# Designing an antibody Fv against peptidase inhibitor I78

The surface this Fv covers on peptidase inhibitor I78, from Erythrobacteraceae, takes in one face of a helix, parts of the neighbouring strands, and loops rich in proline and aromatic residues. All structures and binding changes here are a model's predictions, and none has been observed experimentally.

Target (possibly one domain of the protein): MRIPILTSLALPLAACAGNAEPAETPADRMRQLTGGMCDADAVQNYLGRQANDEIGEEIVEKSGATILRWGPPYSNWTMDYRSNRVNVRYDAAMTITEITCG

Starting Fv: VH: EVQLVESGGGLVQPGGSLRLSCAASGFTISDYFMHWVRQAPGKGLEWVASIAGYTGTTSYADSVKGRFTISADTSKNTAYLQMNSLRAEDTAVYYCARGRNLYGSDDDDSYEPFYWGQGTLVTVSS VL: DIQMTQSPSSLSASVGDRVTITCRASQSIVLGLAWYQQKPGKAPKLLIYSDSNLQSGVPSRFSGSRSGTDFTLTISSLQPEDFATYYCQQQGLIELGTFGQGTKVEIK

This is the structural model for those sequences.
């Protein structure tokens, strides 16, 4: 059922469809609801891209994670697992080579 | 031991140019991100520019983009900040800082800048 | 750009007091947040990285925490050498990111 837009200001009873707030992204909302479950399959299109701060934020957003761990060339990570973390490795040319969760 | 020594600061008129140097010892700058951070008198810290040592990838704060150029000379183990079209608001102490390693181990905790120089003063005044 | 808002801008405290400084990010921070101490005429000194990790050589009375976009630096028992200005900073891969405006901790 479509609620007609009543367009104005104080429509609390009629404003149930108009409660959309632009203050946060859909991904932020999903992370609140799910506790930040990482989905690495959703971000494999970033393989081959240049690692930088903006790309890292995109990968976190689209994977549903809340934190990111960068993996420099020849580095090793601890074996701990975190369901809300996306891991992004890059090579010496700063090209993203692997994206995983944990 | 790791040391960073800034030089090249001084008095310059608006519209002028200066080149700052950050001479590094105790490590190879091409292995690290290197940063310039400034602090106007009585004010807080402001990130200015960064360079990924060996790749040459750079990033700049909006306030200096198009006017400042960060670079590195690996043969001299020195980072530079070329500052052109200087303005009064560029007056600050300029710090060089070593960022995180481009190549890491499990225990590399130099992720954030631990090593800083002592700074060099740039004064832009008529 | 993410803005980092520190509060308070300054505070007065006595030796032995528990001191809390807050930093609020305008958006979620994915890599974490660092805290620095700076004394007059000196370069900043890294205290905390990645929200809560204590830098080597920093006394254990310093701690950091995160709740959503609110970050807190706590000094559990203030010492004479802790009177300084404190800055938070958004962490980045290439760039350092945005610093907070600073919180000056003064002797009461």

HC and LC mark the binder's heavy and light chains, each numbered sequentially rather than by an antibody scheme. Residues without a chain label belong to the target. Each round modifies the best design so far, the incumbent.

## Round 1: HC R100H, HC Y111L, LC L93E

With HC R100H, HC Y111L and LC L93E in place, the binder is predicted to badly underperform the incumbent. No reliable pose emerges. The original HC Arg100 and HC Tyr111 only graze the target, but LC Leu93, in CDR-L3, nestles against Ala51, Asn52, Trp70, Tyr90 and Met94. A carboxylate in that largely nonpolar pocket is the likeliest problem, though the substitutions are not separated.

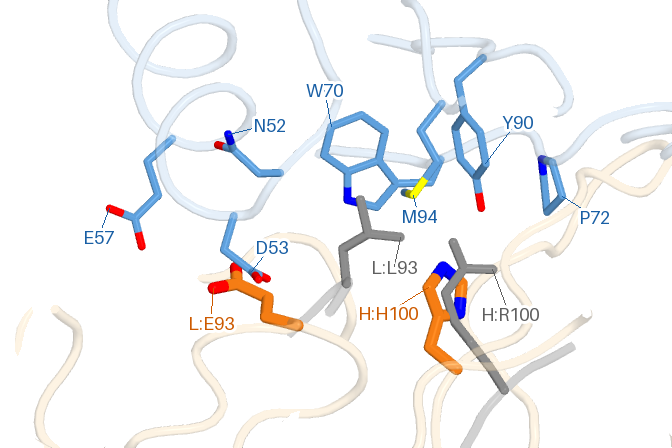
LC L93E and HC R100H overlaid on the earlier pose near Trp70, Pro72 and Tyr90, with old side chains gray, new ones orange and target residues blue. In every panel, a dashed line is a polar contact in that particular model; the discussion ignores those that don't recur across predictions.

## Round 2: LC E95N

Upon LC E95N, the modelled complex forms about as readily, so the incumbent stays. Asparagine keeps the backbone hydrogen bond to Asp53, rests against that residue and removes a like-charge pairing with it. Relieving the repulsion is apparently not enough to help.

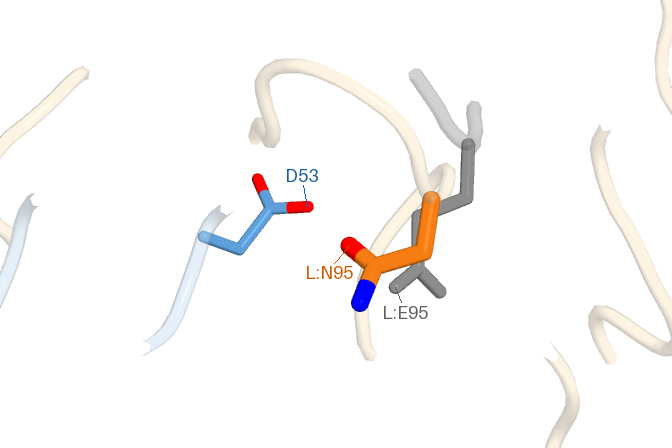
LC E95N beside Asp53.

## Round 3: HC L102M, HC S105K, LC L93I

If we introduce HC L102M, HC S105K and LC L93I, we see far looser predicted binding. The model cannot settle on a pose. HC Leu102 and HC Ser105 originally skim the loop from Pro72 to Asn76. Isoleucine keeps LC 93 hydrophobic but branches closer to the backbone, which may spoil the fit; the HC changes could also contribute.

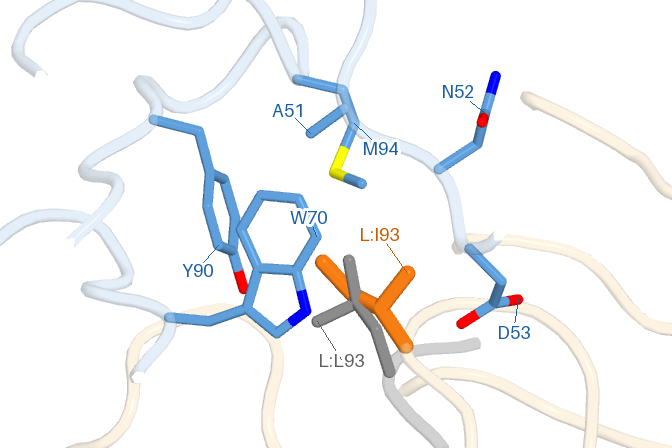
LC L93I among Ala51, Asn52, Trp70, Tyr90 and Met94.

## Round 4: HC G104I

It would seem that HC G104I leaves predicted affinity higher, and this variant becomes the incumbent. The isoleucine itself only brushes Pro72. Further along CDR-H3, however, HC Asp107 now lies against Trp77 and hydrogen-bonds to the Thr78 backbone. Replacing a flexible glycine probably favors a loop shape that delivers the aspartate to the target.

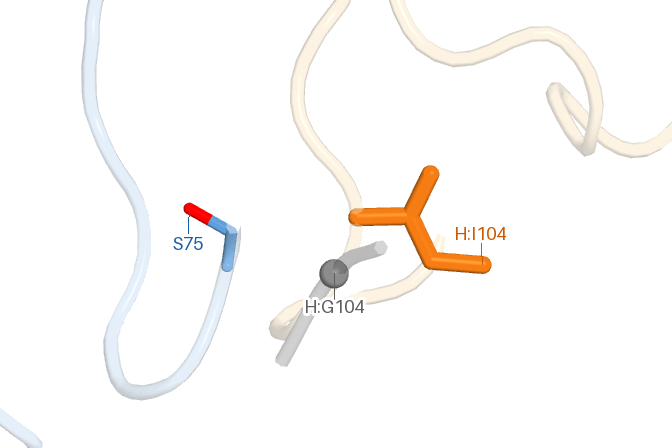
HC G104I near Ser75.

## Round 5: HC S105D

With HC S105D, the binder is predicted to hold the target less firmly. The aspartate loses serine's light contacts with Trp70 and Trp77, while HC Asp107 loses its Arg69 salt bridge, Trp77 contact and Thr78 backbone bond. New contacts from HC Phe33 and HC Tyr103 do not compensate. Another charge in this already acidic loop may rearrange it.

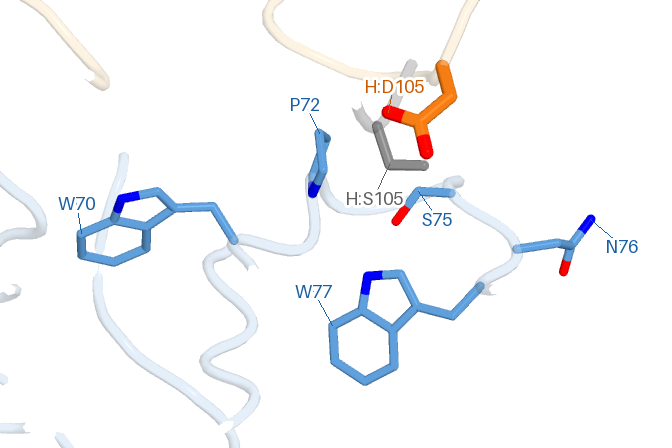
HC S105D near Trp70, Pro72, Ser75, Asn76 and Trp77.

## Round 6: HC Y54F, HC D107K, LC V30Q

So, the HC Y54F, HC D107K, LC V30Q variant versus the incumbent: the variant is predicted to bind far more weakly. The pose shifts. HC Phe54 preserves the Ala92 contact, but HC Lys107 gives up Arg69, Trp77 and Thr78. LC Gln30 trades Val60 for Gly56 and a hydrogen bond to the Asp53 backbone. Reversing the charge facing Arg69 is a plausible culprit, though it is not tested alone.

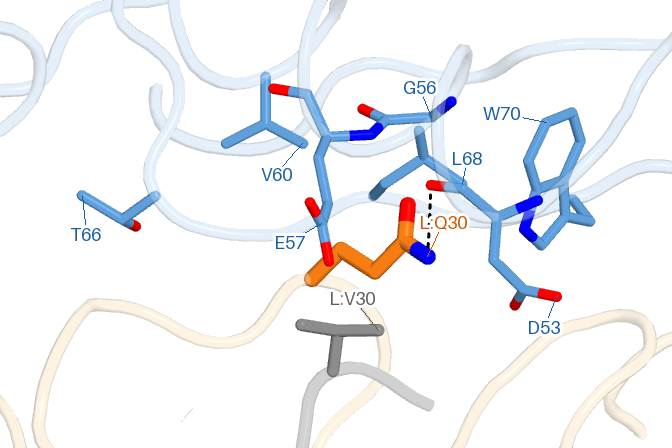
LC V30Q near Asp53, Gly56, Val60 and Leu68.

## Round 7: LC L93V

With LC L93V in place, the binder is predicted to fall far short of the incumbent. This substitution alone leaves no dependable pose. Valine is shorter than leucine and, like isoleucine, beta-branched. The pocket by Trp70 and Tyr90 therefore seems to need leucine's reach and shape as well as its hydrophobicity.

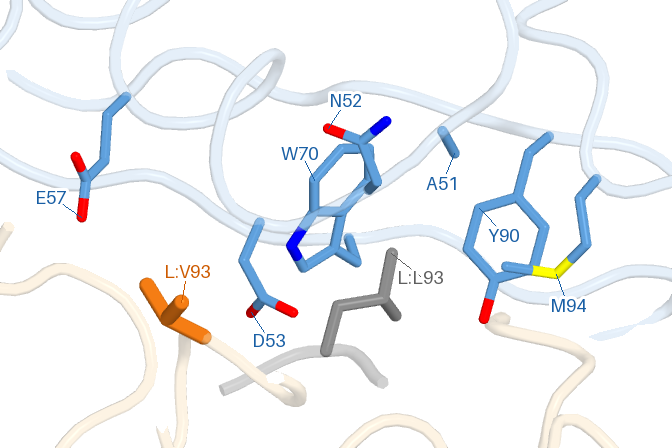
LC L93V overlaid on the earlier pose, among Ala51, Asn52, Trp70, Tyr90 and Met94.

## Round 8: LC S28Q, LC V30I, LC E95R

Upon LC S28Q, LC V30I and LC E95R, the modelled complex forms more readily, and all three carry forward. LC 28 makes no lasting contact either way. In CDR-L1, LC Ile30 keeps Val60 and the backbone pairing with Leu68 while extending to Gly56 and Glu57 on the helix. LC Arg95 replaces repulsion with salt bridges to Asp53 and Glu57. Both packing and charge could help, and the credit cannot be divided.

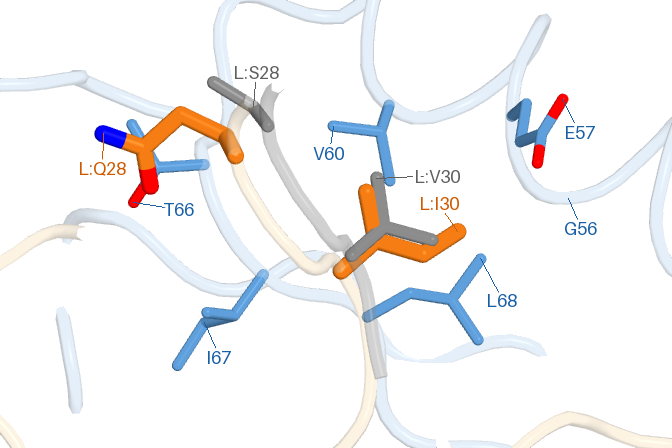
LC V30I and LC S28Q near Gly56, Glu57, Val60 and Leu68.

## Round 9: HC Y54V

If we introduce HC Y54V, predicted binding holds steady, and the incumbent stays. In this incumbent the CDR-H2 tyrosine has no consistent target contact, and valine only grazes Ala92. The ring appears dispensable.

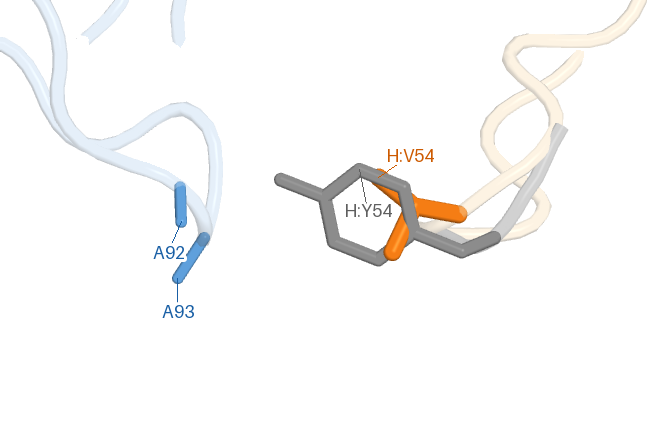
HC Y54V near Ala92 and Ala93.

## Round 10: LC I29L

It would seem that LC I29L leaves predicted affinity where it was, so it is not kept. Either isomer merely skirts Thr66 and Ile67. HC Ser105 loses its packing with Pro72, and HC Asp107 with Thr78, at no evident cost.

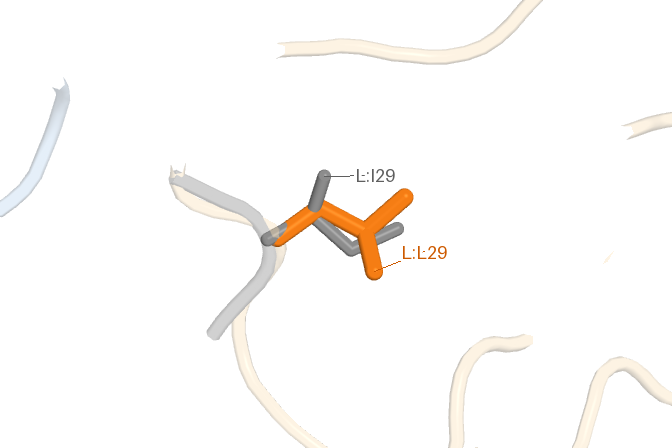
LC I29L, with no target residue close enough to draw.

## Round 11: HC D107T, LC I30R, LC R95I

With HC D107T, LC I30R and LC R95I, the binder is predicted to hold the target far less firmly. No credible pose remains. The substitutions remove the charged partners of Arg69, Asp53 and Glu57, and put a long cation where isoleucine meets Val60. Any of these could contribute.

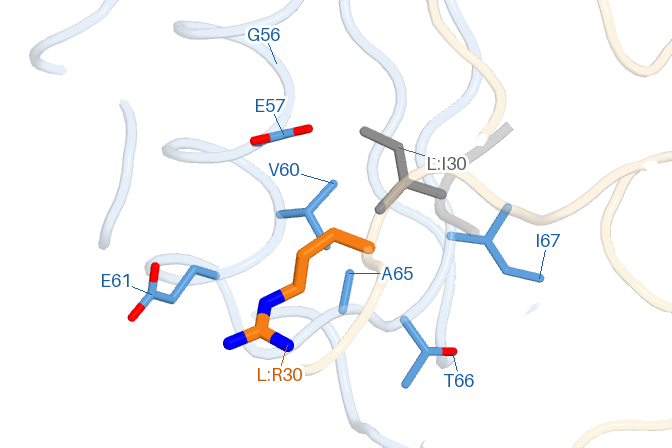
LC I30R near Gly56, Glu57, Val60 and Glu61.

## Round 12: HC R100P

So, HC R100P versus the incumbent: the variant is predicted to bind more weakly. Arginine only brushes Pro72 and Tyr90, and proline makes no stable contact. Yet HC Ser105 loses its Pro72 packing, and HC Asp107 loses its Arg69 salt bridge and Thr78 backbone bond. Proline probably distorts CDR-H3 from its base.

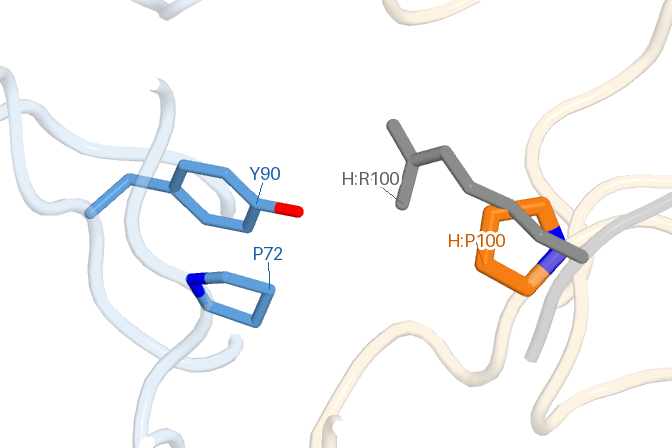
HC R100P near Pro72 and Tyr90.

## Round 13: LC R95K

With LC R95K in place, the binder is predicted to match the incumbent, and arginine stays. Lysine retains the backbone bond and packing with Asp53 but not the salt bridges. Those bridges may thus matter less than they appear to, although lysine does preserve the positive charge.

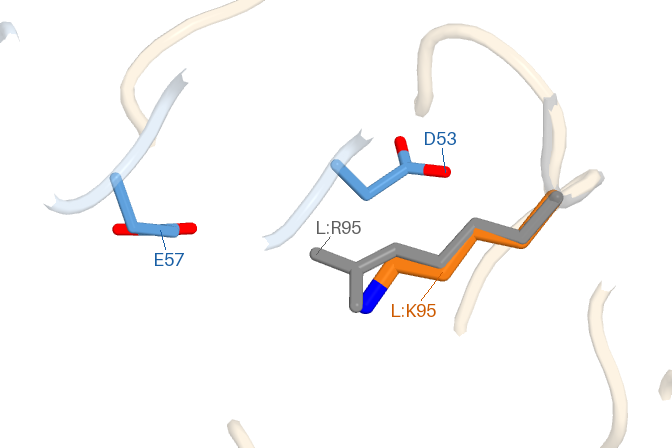
LC R95K near Asp53 and Glu57.

## Round 14: HC A52Y, HC D108N, LC L31I

Upon HC A52Y, HC D108N and LC L31I, the modelled complex forms less readily. HC Tyr52 packs against Met94 and hydrogen-bonds to the Ala92 backbone, while HC Asn108 loses a faint Asn76 contact. LC Ile31 keeps Trp70 but loses Leu68. The HC Asp107 salt bridge and the HC Tyr103 contact with Pro73 also go. The losses seem to outweigh the gains, with no single substitution clearly responsible.

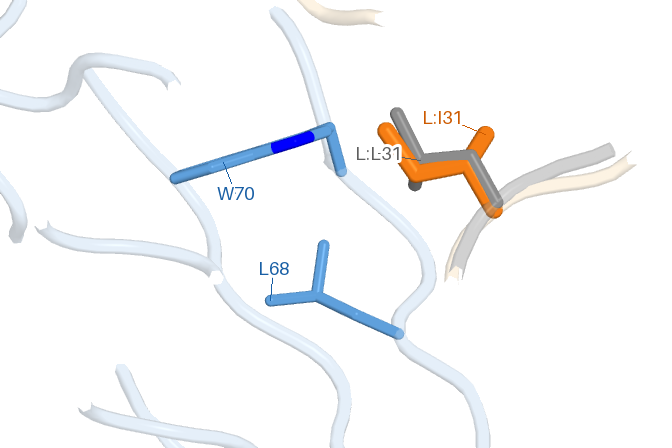
LC L31I beside Leu68 and Trp70.

## Round 15: LC I29F

If we introduce LC I29F, predicted binding is essentially unchanged, and the incumbent stays. Even an aromatic ring only brushes Thr66, suggesting that this side chain has little part in the interface.

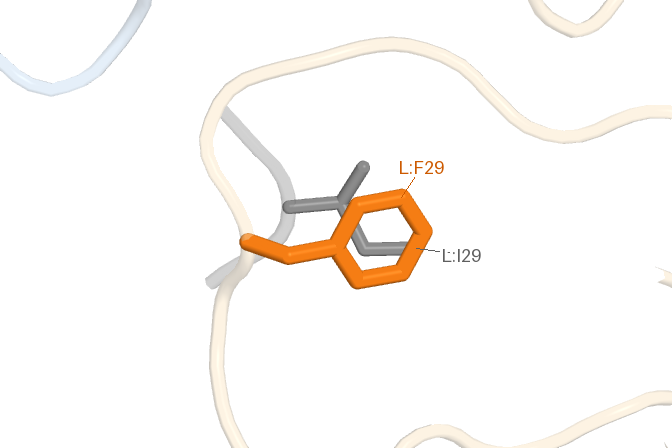
LC I29F, with no target residue near enough to show.

## Round 16: HC Y54S, LC L31K, LC I94V

It would seem that HC Y54S, LC L31K and LC I94V together leave predicted affinity lower. HC 54 has no firm contact before or after. LC Lys31 loses Leu68, and the shorter LC Val94 keeps its backbone bond to Asp53 but no longer packs against Asn52 and Met94. Thinner LC packing is the likely cause, at either position or both.

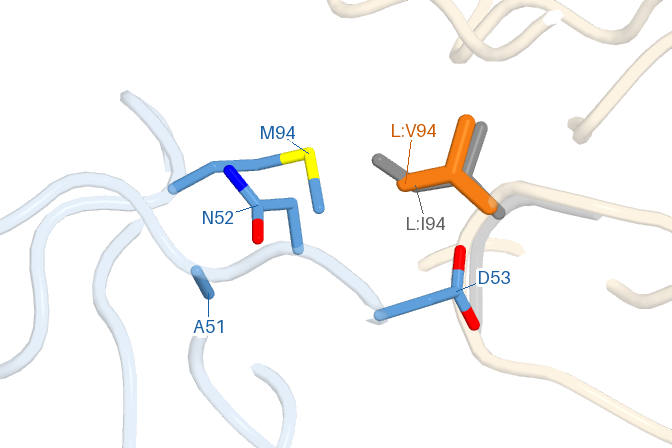
LC I94V near Ala51, Asn52, Asp53 and Met94.

## Round 17: HC A52V

With HC A52V, the binder is predicted to hold the target more firmly, making this the new incumbent. Alanine scarcely reaches Met94, whereas valine packs against it, and HC Thr55 gives up that contact. A modestly larger hydrophobic group seems to suit the methionine.

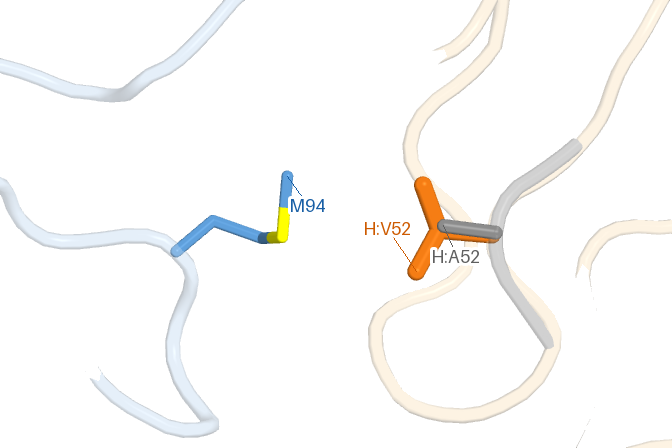
HC A52V beside Met94.

## The overall best design

The best design carries HC A52V, HC G104I, LC S28Q, LC V30I and LC E95R. It is predicted to bind far better than the starting Fv, with a confidently modelled interface.

Final Fv: VH: EVQLVESGGGLVQPGGSLRLSCAASGFTISDYFMHWVRQAPGKGLEWVASIVGYTGTTSYADSVKGRFTISADTSKNTAYLQMNSLRAEDTAVYYCARGRNLYISDDDDSYEPFYWGQGTLVTVSS VL: DIQMTQSPSSLSASVGDRVTITCRASQQIILGLAWYQQKPGKAPKLLIYSDSNLQSGVPSRFSGSRSGTDFTLTISSLQPEDFATYYCQQQGLIRLGTFGQGTKVEIK

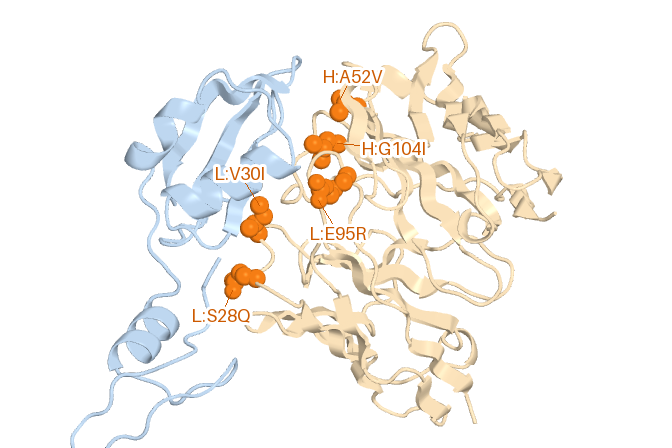
The final complex, with the target pale blue, the binder pale orange and side chains that differ from the start as orange spheres.

## What this target wants

The predictions favor leucine at LC 93, in the pocket lined by Trp70, Tyr90 and Met94. Valine alone is very costly there, and designs containing isoleucine or glutamate also fare badly. Around it, they favor hydrophobic packing: LC Ile30 on the helix, LC Leu31 on Leu68 and Trp70, and LC Ile94 and HC Val52 on Met94. Arginine and lysine serve about equally at LC 95, near Asp53.

In CDR-H3, they favor isoleucine at HC 104, serine at HC 105 and an aspartate at HC 107 that can reach Arg69 and Thr78. Proline at HC 100 and aspartate at HC 105 are best avoided, apparently because they disturb that arrangement. LC 29 and HC 54 tolerate other hydrophobic residues but show no predicted gain from them.